Fitting a nanobody to a cupin domain

A protein surface built from strands and short loops poses a chemical problem. Its backbone groups and polar side chains are already well served by water, so a binder must replace the hydrogen bonds it displaces while accommodating nearby charges and nonpolar patches. Here the target is the quercetin 2,3-dioxygenase C-terminal cupin domain-containing protein of Pseudomonas sp. BAY1663, and the binder is a nanobody. The structures are models, so every effect on binding is a prediction.

Target sequence: MLGATVKAGETVEYRFCNRDRYGYLVLAKGQADVNGVSLNARDGAAIHGEQSIVVTATEDTELVLVDAAALH

Starting nanobody: QVQLVETGGGLVQAGGSLRLSCAASGNTFRLDRMGWYRQAPGKQRELVAAIRRGGTTYYADSVQGRFTISRDNAKNAVYLQMNSLTPEDTAVYFCNAVDAGPEGFSRVPNYWGQGTQVTVSS

Numbering runs sequentially along each chain and follows no antibody scheme. Each step makes one or more swaps in the nanobody and is compared with the parent sequence, the best design up to that point.

The first step swaps Gly101 to Ser in CDR3, where the glycine backbone hydrogen-bonds to target Glu13 and Arg15. Predicted affinity is far lower. No reliable bound arrangement emerges, perhaps because the loop needs a backbone shape, or a close approach, that only glycine allows.

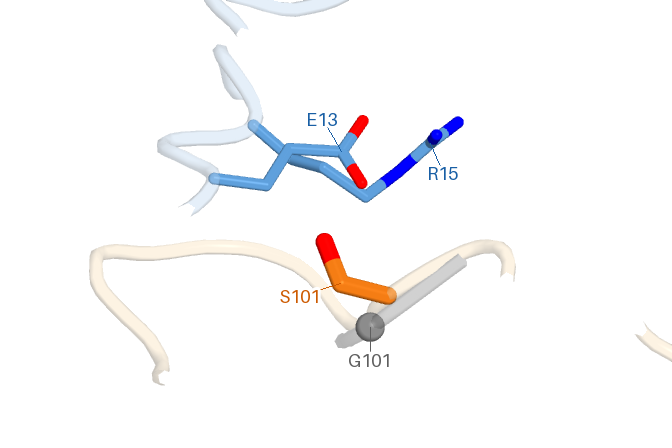
Gly101 to Ser beside target Glu13 and Arg15, with the old side chain gray, the new one orange and target residues blue. In every panel, a dashed line is a polar contact in that particular model; the text counts only contacts that most of the models share.

Next door, Pro102 only grazes target Arg15. Swapping Pro102 to Tyr is predicted to diminish binding greatly. The tyrosine also just grazes Arg15, while binder Phe105 gains target Tyr14 and binder Val108 loses its packing against target Glu13. These small shifts hardly explain the loss; proline's rigidity may help shape the loop.

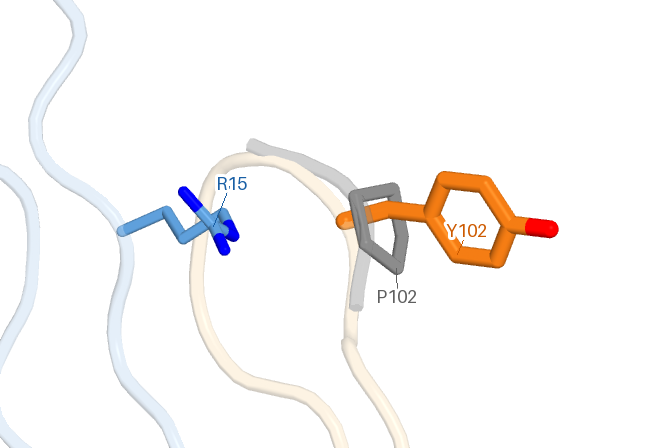
Pro102 to Tyr beside target Arg15.

The third step combines Tyr58 to Asn, Glu103 to Arg, Ser106 to Asp and Val108 to Gly. In CDR2, Tyr58 rests on target Asn35 and Gly36 and hydrogen-bonds to Glu50. In CDR3, Glu103 lies against target Cys17, Ser106 pairs backbones with Glu13, and Val108 pairs with Thr11 while packing on Thr11 and Glu13. The modelled interaction gets much weaker. With no dependable complex to inspect, no single swap can be blamed.

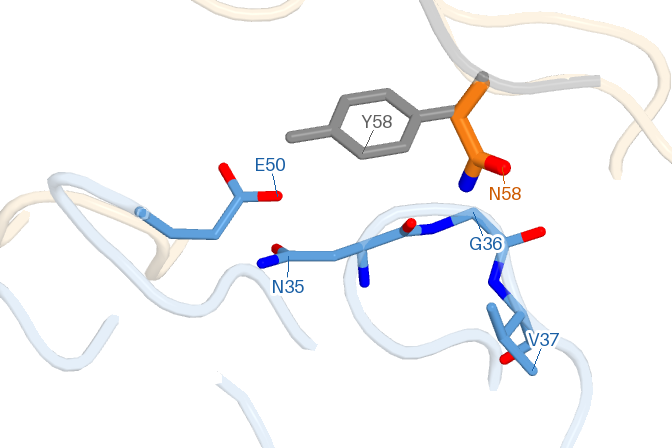
Tyr58 to Asn, laid onto the parent's pose, with target Asn35, Gly36, Val37 and Glu50.

Starting again from the tyrosine that contacts target Asn35, Gly36 and Glu50, the next step swaps Tyr58 to Glu alone. This is predicted to boost binding, and the variant becomes the parent sequence. Glutamate keeps the packing and trades the Glu50 hydrogen bond for one to the Gly36 backbone. That bond to the target's loop may outweigh two losses elsewhere, binder Arg33 with target Thr56 and binder Arg107 with target Val12.

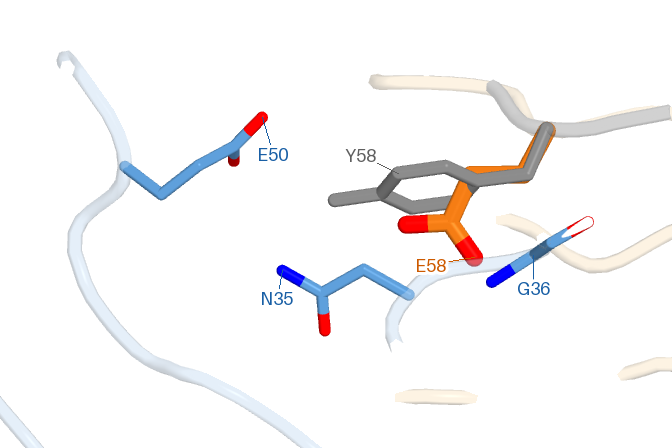
Tyr58 to Glu with target Asn35, Gly36 and Glu50.

The fifth step makes Gly101 to Ser, Pro102 to Asn, Ser106 to Asp and Arg107 to Asn. The first three positions lie along target Glu13 and Arg15, and Arg107 hydrogen-bonds to the backbone of target Thr5. Predicted affinity falls steeply, and the model finds no convincing placement. Ser101 was damaging alone and could suffice, so little is learned about its companions.

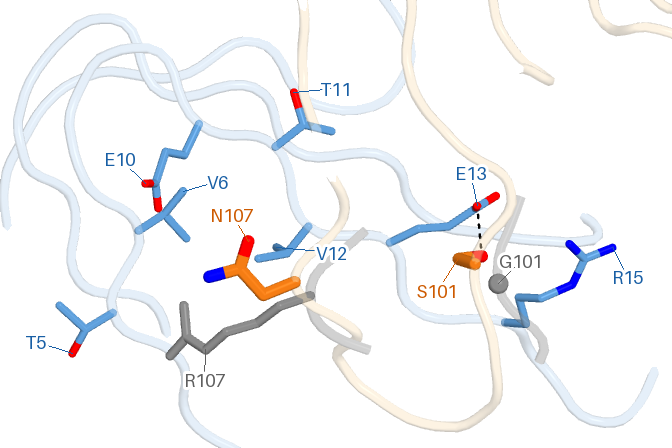
Arg107 to Asn and Gly101 to Ser near target Thr5, Glu13 and Arg15.

Late in CDR3, Asn110 hydrogen-bonds to the backbone of target Gly9 and both bonds to and packs on Thr11. With Asn110 to Ser, the modelled interaction gets stronger, and the swap is kept. Serine retains only the Thr11 hydrogen bond. Binder Tyr37 gains packing on target Thr58, and binder Val108 loses it on target Val12. A smaller polar group may let the surfaces settle together more easily.

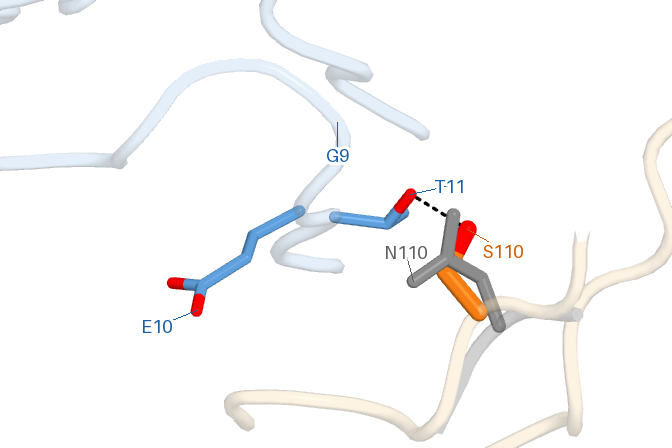
Asn110 to Ser with target Gly9, Glu10 and Thr11.

In CDR1, Asp32 forms a salt bridge with target Arg15 but also sits near the like-charged Glu13. Asp32 to Thr gives lower predicted affinity. Threonine makes no lasting contact, and binder Glu58 loses its bond to target Gly36. The attraction to Arg15 apparently outweighs the repulsion from Glu13.

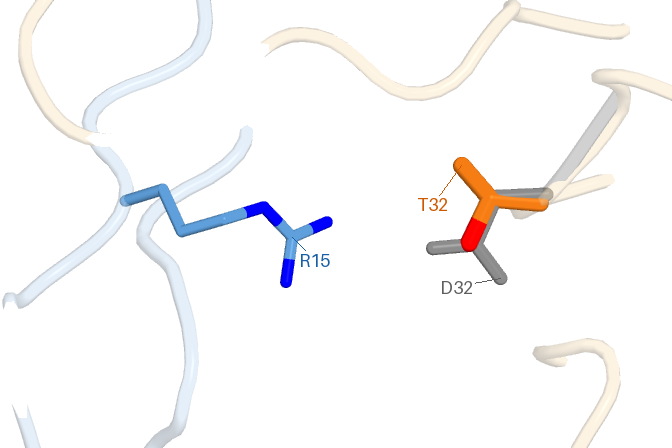
Asp32 to Thr beside target Arg15.

The eighth step brings Val98 to Ala, Glu103 to Leu, Phe105 to Leu and Ser106 to Asn. Val98 packs on target Thr11, Glu103 on Cys17, and Phe105 on Leu2, Ala4 and Val12, while Ser106 pairs backbones with Glu13. Together the swaps are predicted to boost binding, and all enter the parent sequence. Ala98 now only brushes Thr11, Leu103 stays on Cys17, Leu105 covers Leu2, Val12 and Tyr14, and Asn106 preserves the pairing. Binder Tyr37 exchanges packing on target Thr58 for a hydrogen bond to Thr56. Leucines plausibly suit these nonpolar spots, but the credit belongs to the set.

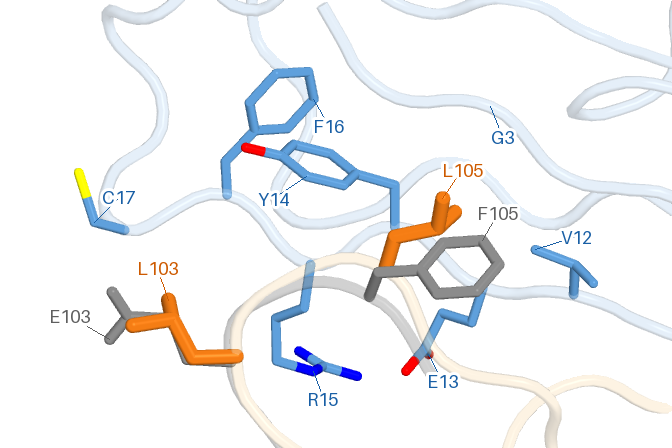
Phe105 to Leu and Glu103 to Leu near target Val12, Tyr14 and Cys17.

Then come Ala100 to Gly, Gly104 to Val, Leu105 to Ala and Asn106 to Val. Ala100 skims target Glu13 and Arg15, Gly104 and Asn106 pair backbones with Arg15 and Glu13 respectively, and Leu105 covers the patch around Val12. The modelled interaction is far weaker, with no trustworthy pose. Crowding at position 104 and lost nonpolar surface at 105 are both possible causes.

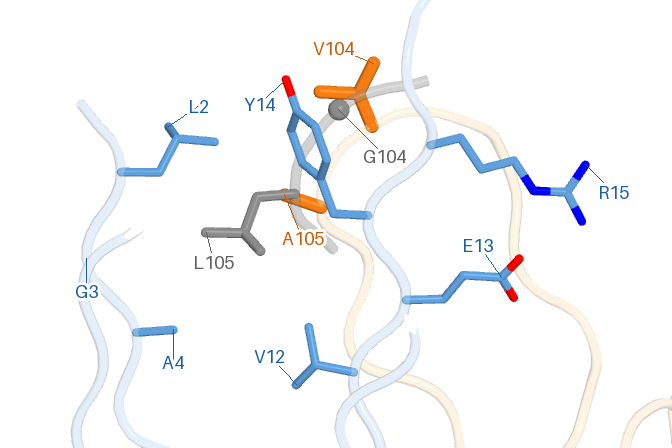
Leu105 to Ala and Gly104 to Val near target Leu2, Val12, Tyr14 and Arg15.

The tenth step swaps Ser110 to Arg, replacing the hydroxyl that bonds to target Thr11. Predicted affinity is much lower. Arginine packs on Thr11 and forms a salt bridge with Glu13, but the nanobody shifts. Binder Arg33 and Tyr37 lose their bonds to target Asp33, and like charges meet: binder Arg52 with target Arg15, and binder Glu58 with target Glu50. The long side chain seems to gain its salt bridge at the expense of the wider interface.

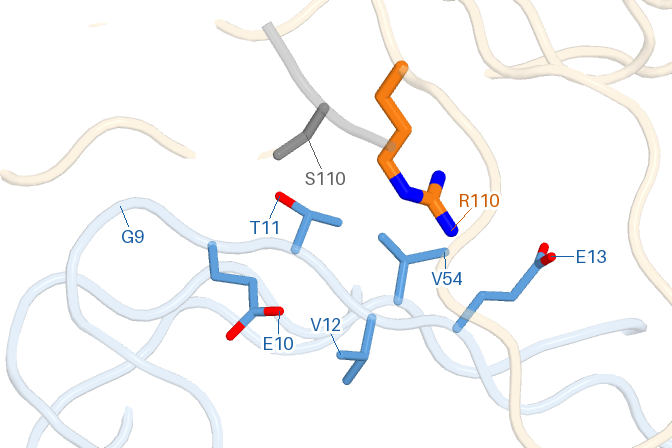
Ser110 to Arg near target Thr11 and Glu13.

Gly104, whose backbone pairs with target Arg15, is next changed alone, Gly104 to Asn. The swap is predicted to diminish binding severely, and no credible complex is found. As with valine in the earlier combination, there may be no room for a side chain, or the turn may need glycine's backbone angles.

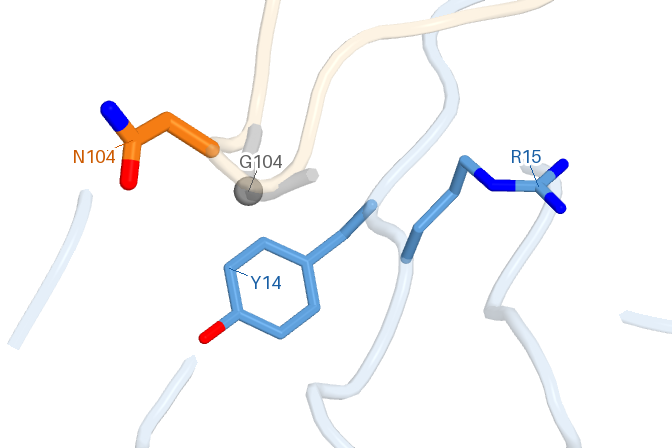
Gly104 to Asn beside target Tyr14 and Arg15.

In CDR2, Tyr59 makes only glancing contact with target Gly36. Tyr59 to His leaves predicted affinity essentially unchanged, and the parent sequence stands. Histidine has no persistent target contact, which suggests that this position is peripheral.

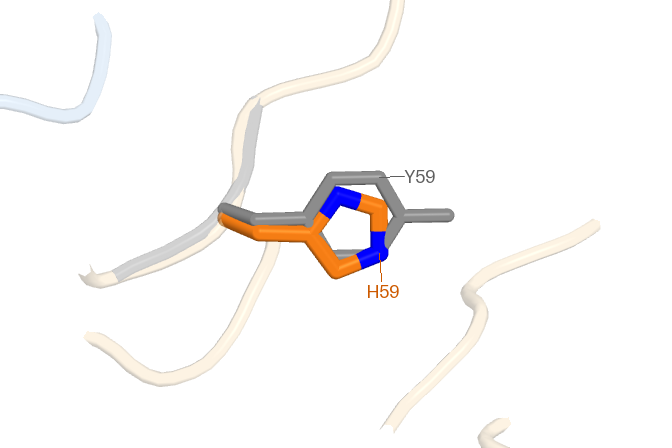
Tyr59 to His, with no target residue close enough to draw.

The thirteenth step joins Arg52 to Tyr, Ala100 to Trp, Leu105 to Phe and Asn106 to His. Arg52, in CDR2, hydrogen-bonds to target Asn35 and Ser52; the others lie along the target strand from Val12 to Arg15. The modelled interaction weakens drastically, leaving no well-defined pose. Phe105 was tolerated in earlier parents, so lost Arg52 bonds or added bulk elsewhere are likelier causes, though neither is isolated.

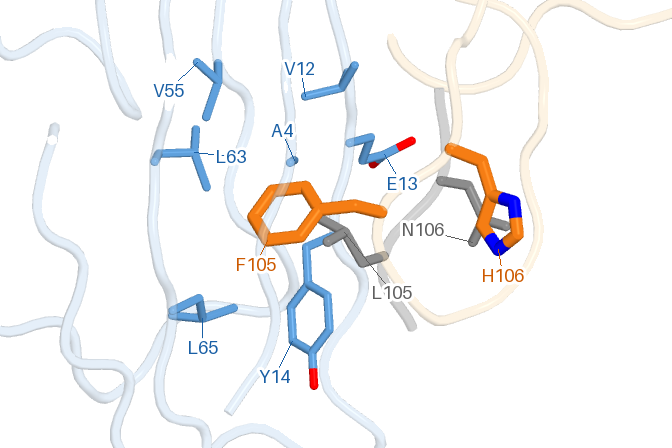
Leu105 to Phe and Asn106 to His near target Val12, Glu13 and Tyr14.

Glu58 lies against target Asn35 and Gly36, bonding to the Gly36 backbone. After Glu58 to Leu, predicted affinity is lower. Leucine touches only Asn35. Binder Arg52 loses its bonds to target Asn35 and the Ser52 backbone and nears the like-charged Arg15, while binder Val108 leaves target Glu13. Position 58 appears to benefit from a hydrogen-bonding group, which both tyrosine and glutamate supply.

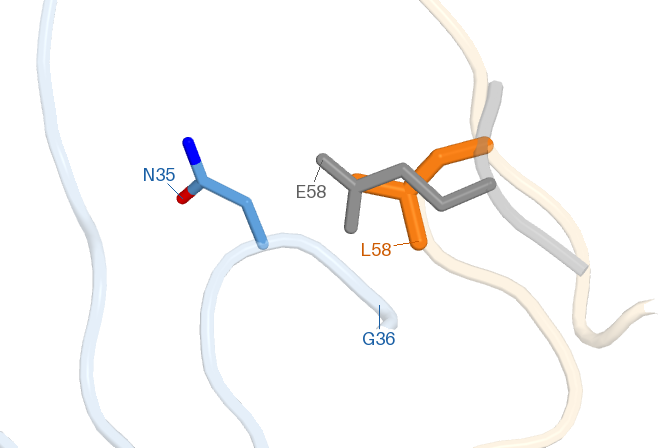
Glu58 to Leu with target Asn35 and Gly36.

Another step combines Asp32 to Asn, Glu58 to Leu, Tyr59 to Ser and Ala98 to Glu. Asp32 is near target Glu13, Glu58 holds the Asn35 and Gly36 loop, and Tyr59 and Ala98 lightly touch Gly36 and Thr11 respectively. The set is predicted to diminish binding sharply, and its placement is uncertain. Leu58 and removal of the charge at 32 were each unfavorable before, so their costs may add.

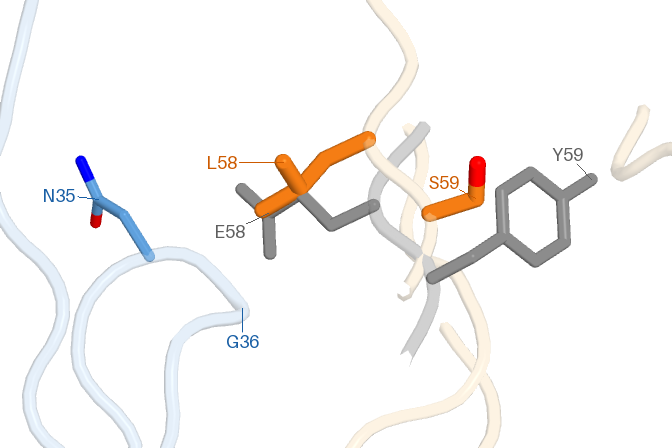
Glu58 to Leu and Tyr59 to Ser near target Asn35 and Gly36.

Ala98 to Ser adds a hydroxyl to the residue that brushes target Thr11. The modelled interaction stays about the same, so alanine remains. Serine packs on Thr11, binder Tyr37 regains target Thr58, and binder Ser110 bonds to the target Gly9 backbone. Extra contacts need not bring a predicted gain.

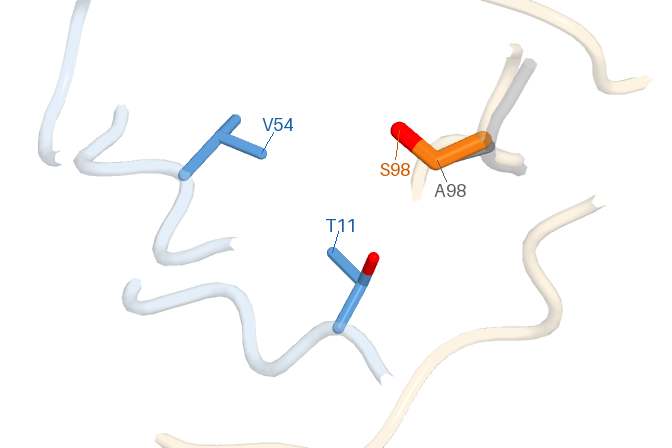
Ala98 to Ser with target Thr11 and Val54.

Asn106 pairs its backbone with target Glu13, and the next swap is Asn106 to Pro. Predicted affinity drops dramatically, and the model cannot place the nanobody with confidence. Proline lacks an amide hydrogen and constrains the chain, so it probably breaks the pairing that serine and asparagine both support.

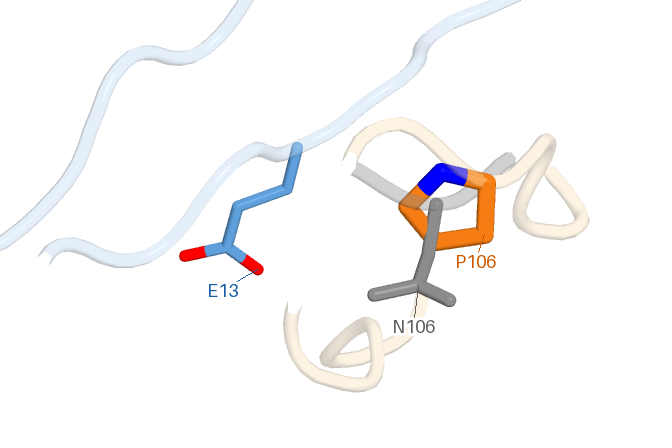
Asn106 to Pro beside target Glu13.

The best design is therefore the one from the eighth step, carrying Tyr58 to Glu, Val98 to Ala, Glu103 to Leu, Phe105 to Leu, Ser106 to Asn and Asn110 to Ser. Its interface is modelled with confidence, and its predicted affinity is far higher than at the start.

Final nanobody: QVQLVETGGGLVQAGGSLRLSCAASGNTFRLDRMGWYRQAPGKQRELVAAIRRGGTTEYADSVQGRFTISRDNAKNAVYLQMNSLTPEDTAVYFCNAADAGPLGLNRVPSYWGQGTQVTVSS

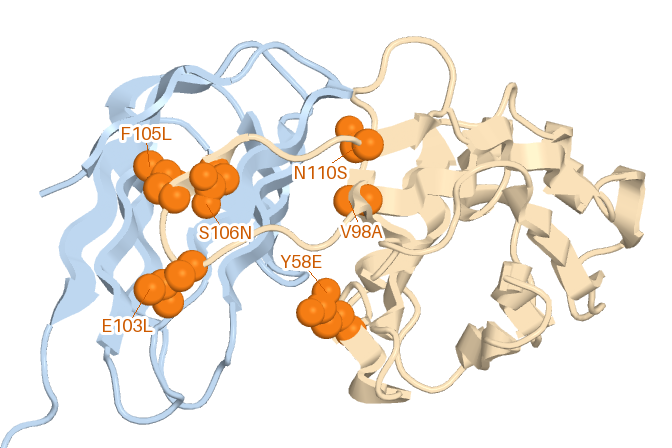
The final complex, with the target pale blue, the binder pale orange and changed side chains as orange spheres.

The predictions favor a CDR3 that runs alongside the target strand, with the backbones of binder Gly104, Asn106 and Val108 pairing with target Arg15, Glu13 and Thr11. They favor glycine at binder positions 101 and 104, proline at 102, and a small hydrogen-bonding side chain at 110. Leucines at 103 and 105 fit target Cys17 and the Leu2, Val12 and Tyr14 patch, although they were only introduced in a group.

Beyond CDR3, the models prefer glutamate at 58 for the target's Gly36 backbone, and aspartate over threonine at 32, though its salt bridge is absent from the final model. Binder Arg33 and Tyr37 hold target Asp33 and Thr56, and binder Arg52 holds target Asn35 and Ser52; none of these three was varied alone. Positions 59 and 98 tolerate modest change. The predictions argue against side chains at the two glycines, proline at 106, a purely nonpolar residue at 58, and a long charged residue at 110 that pulls the nanobody out of place.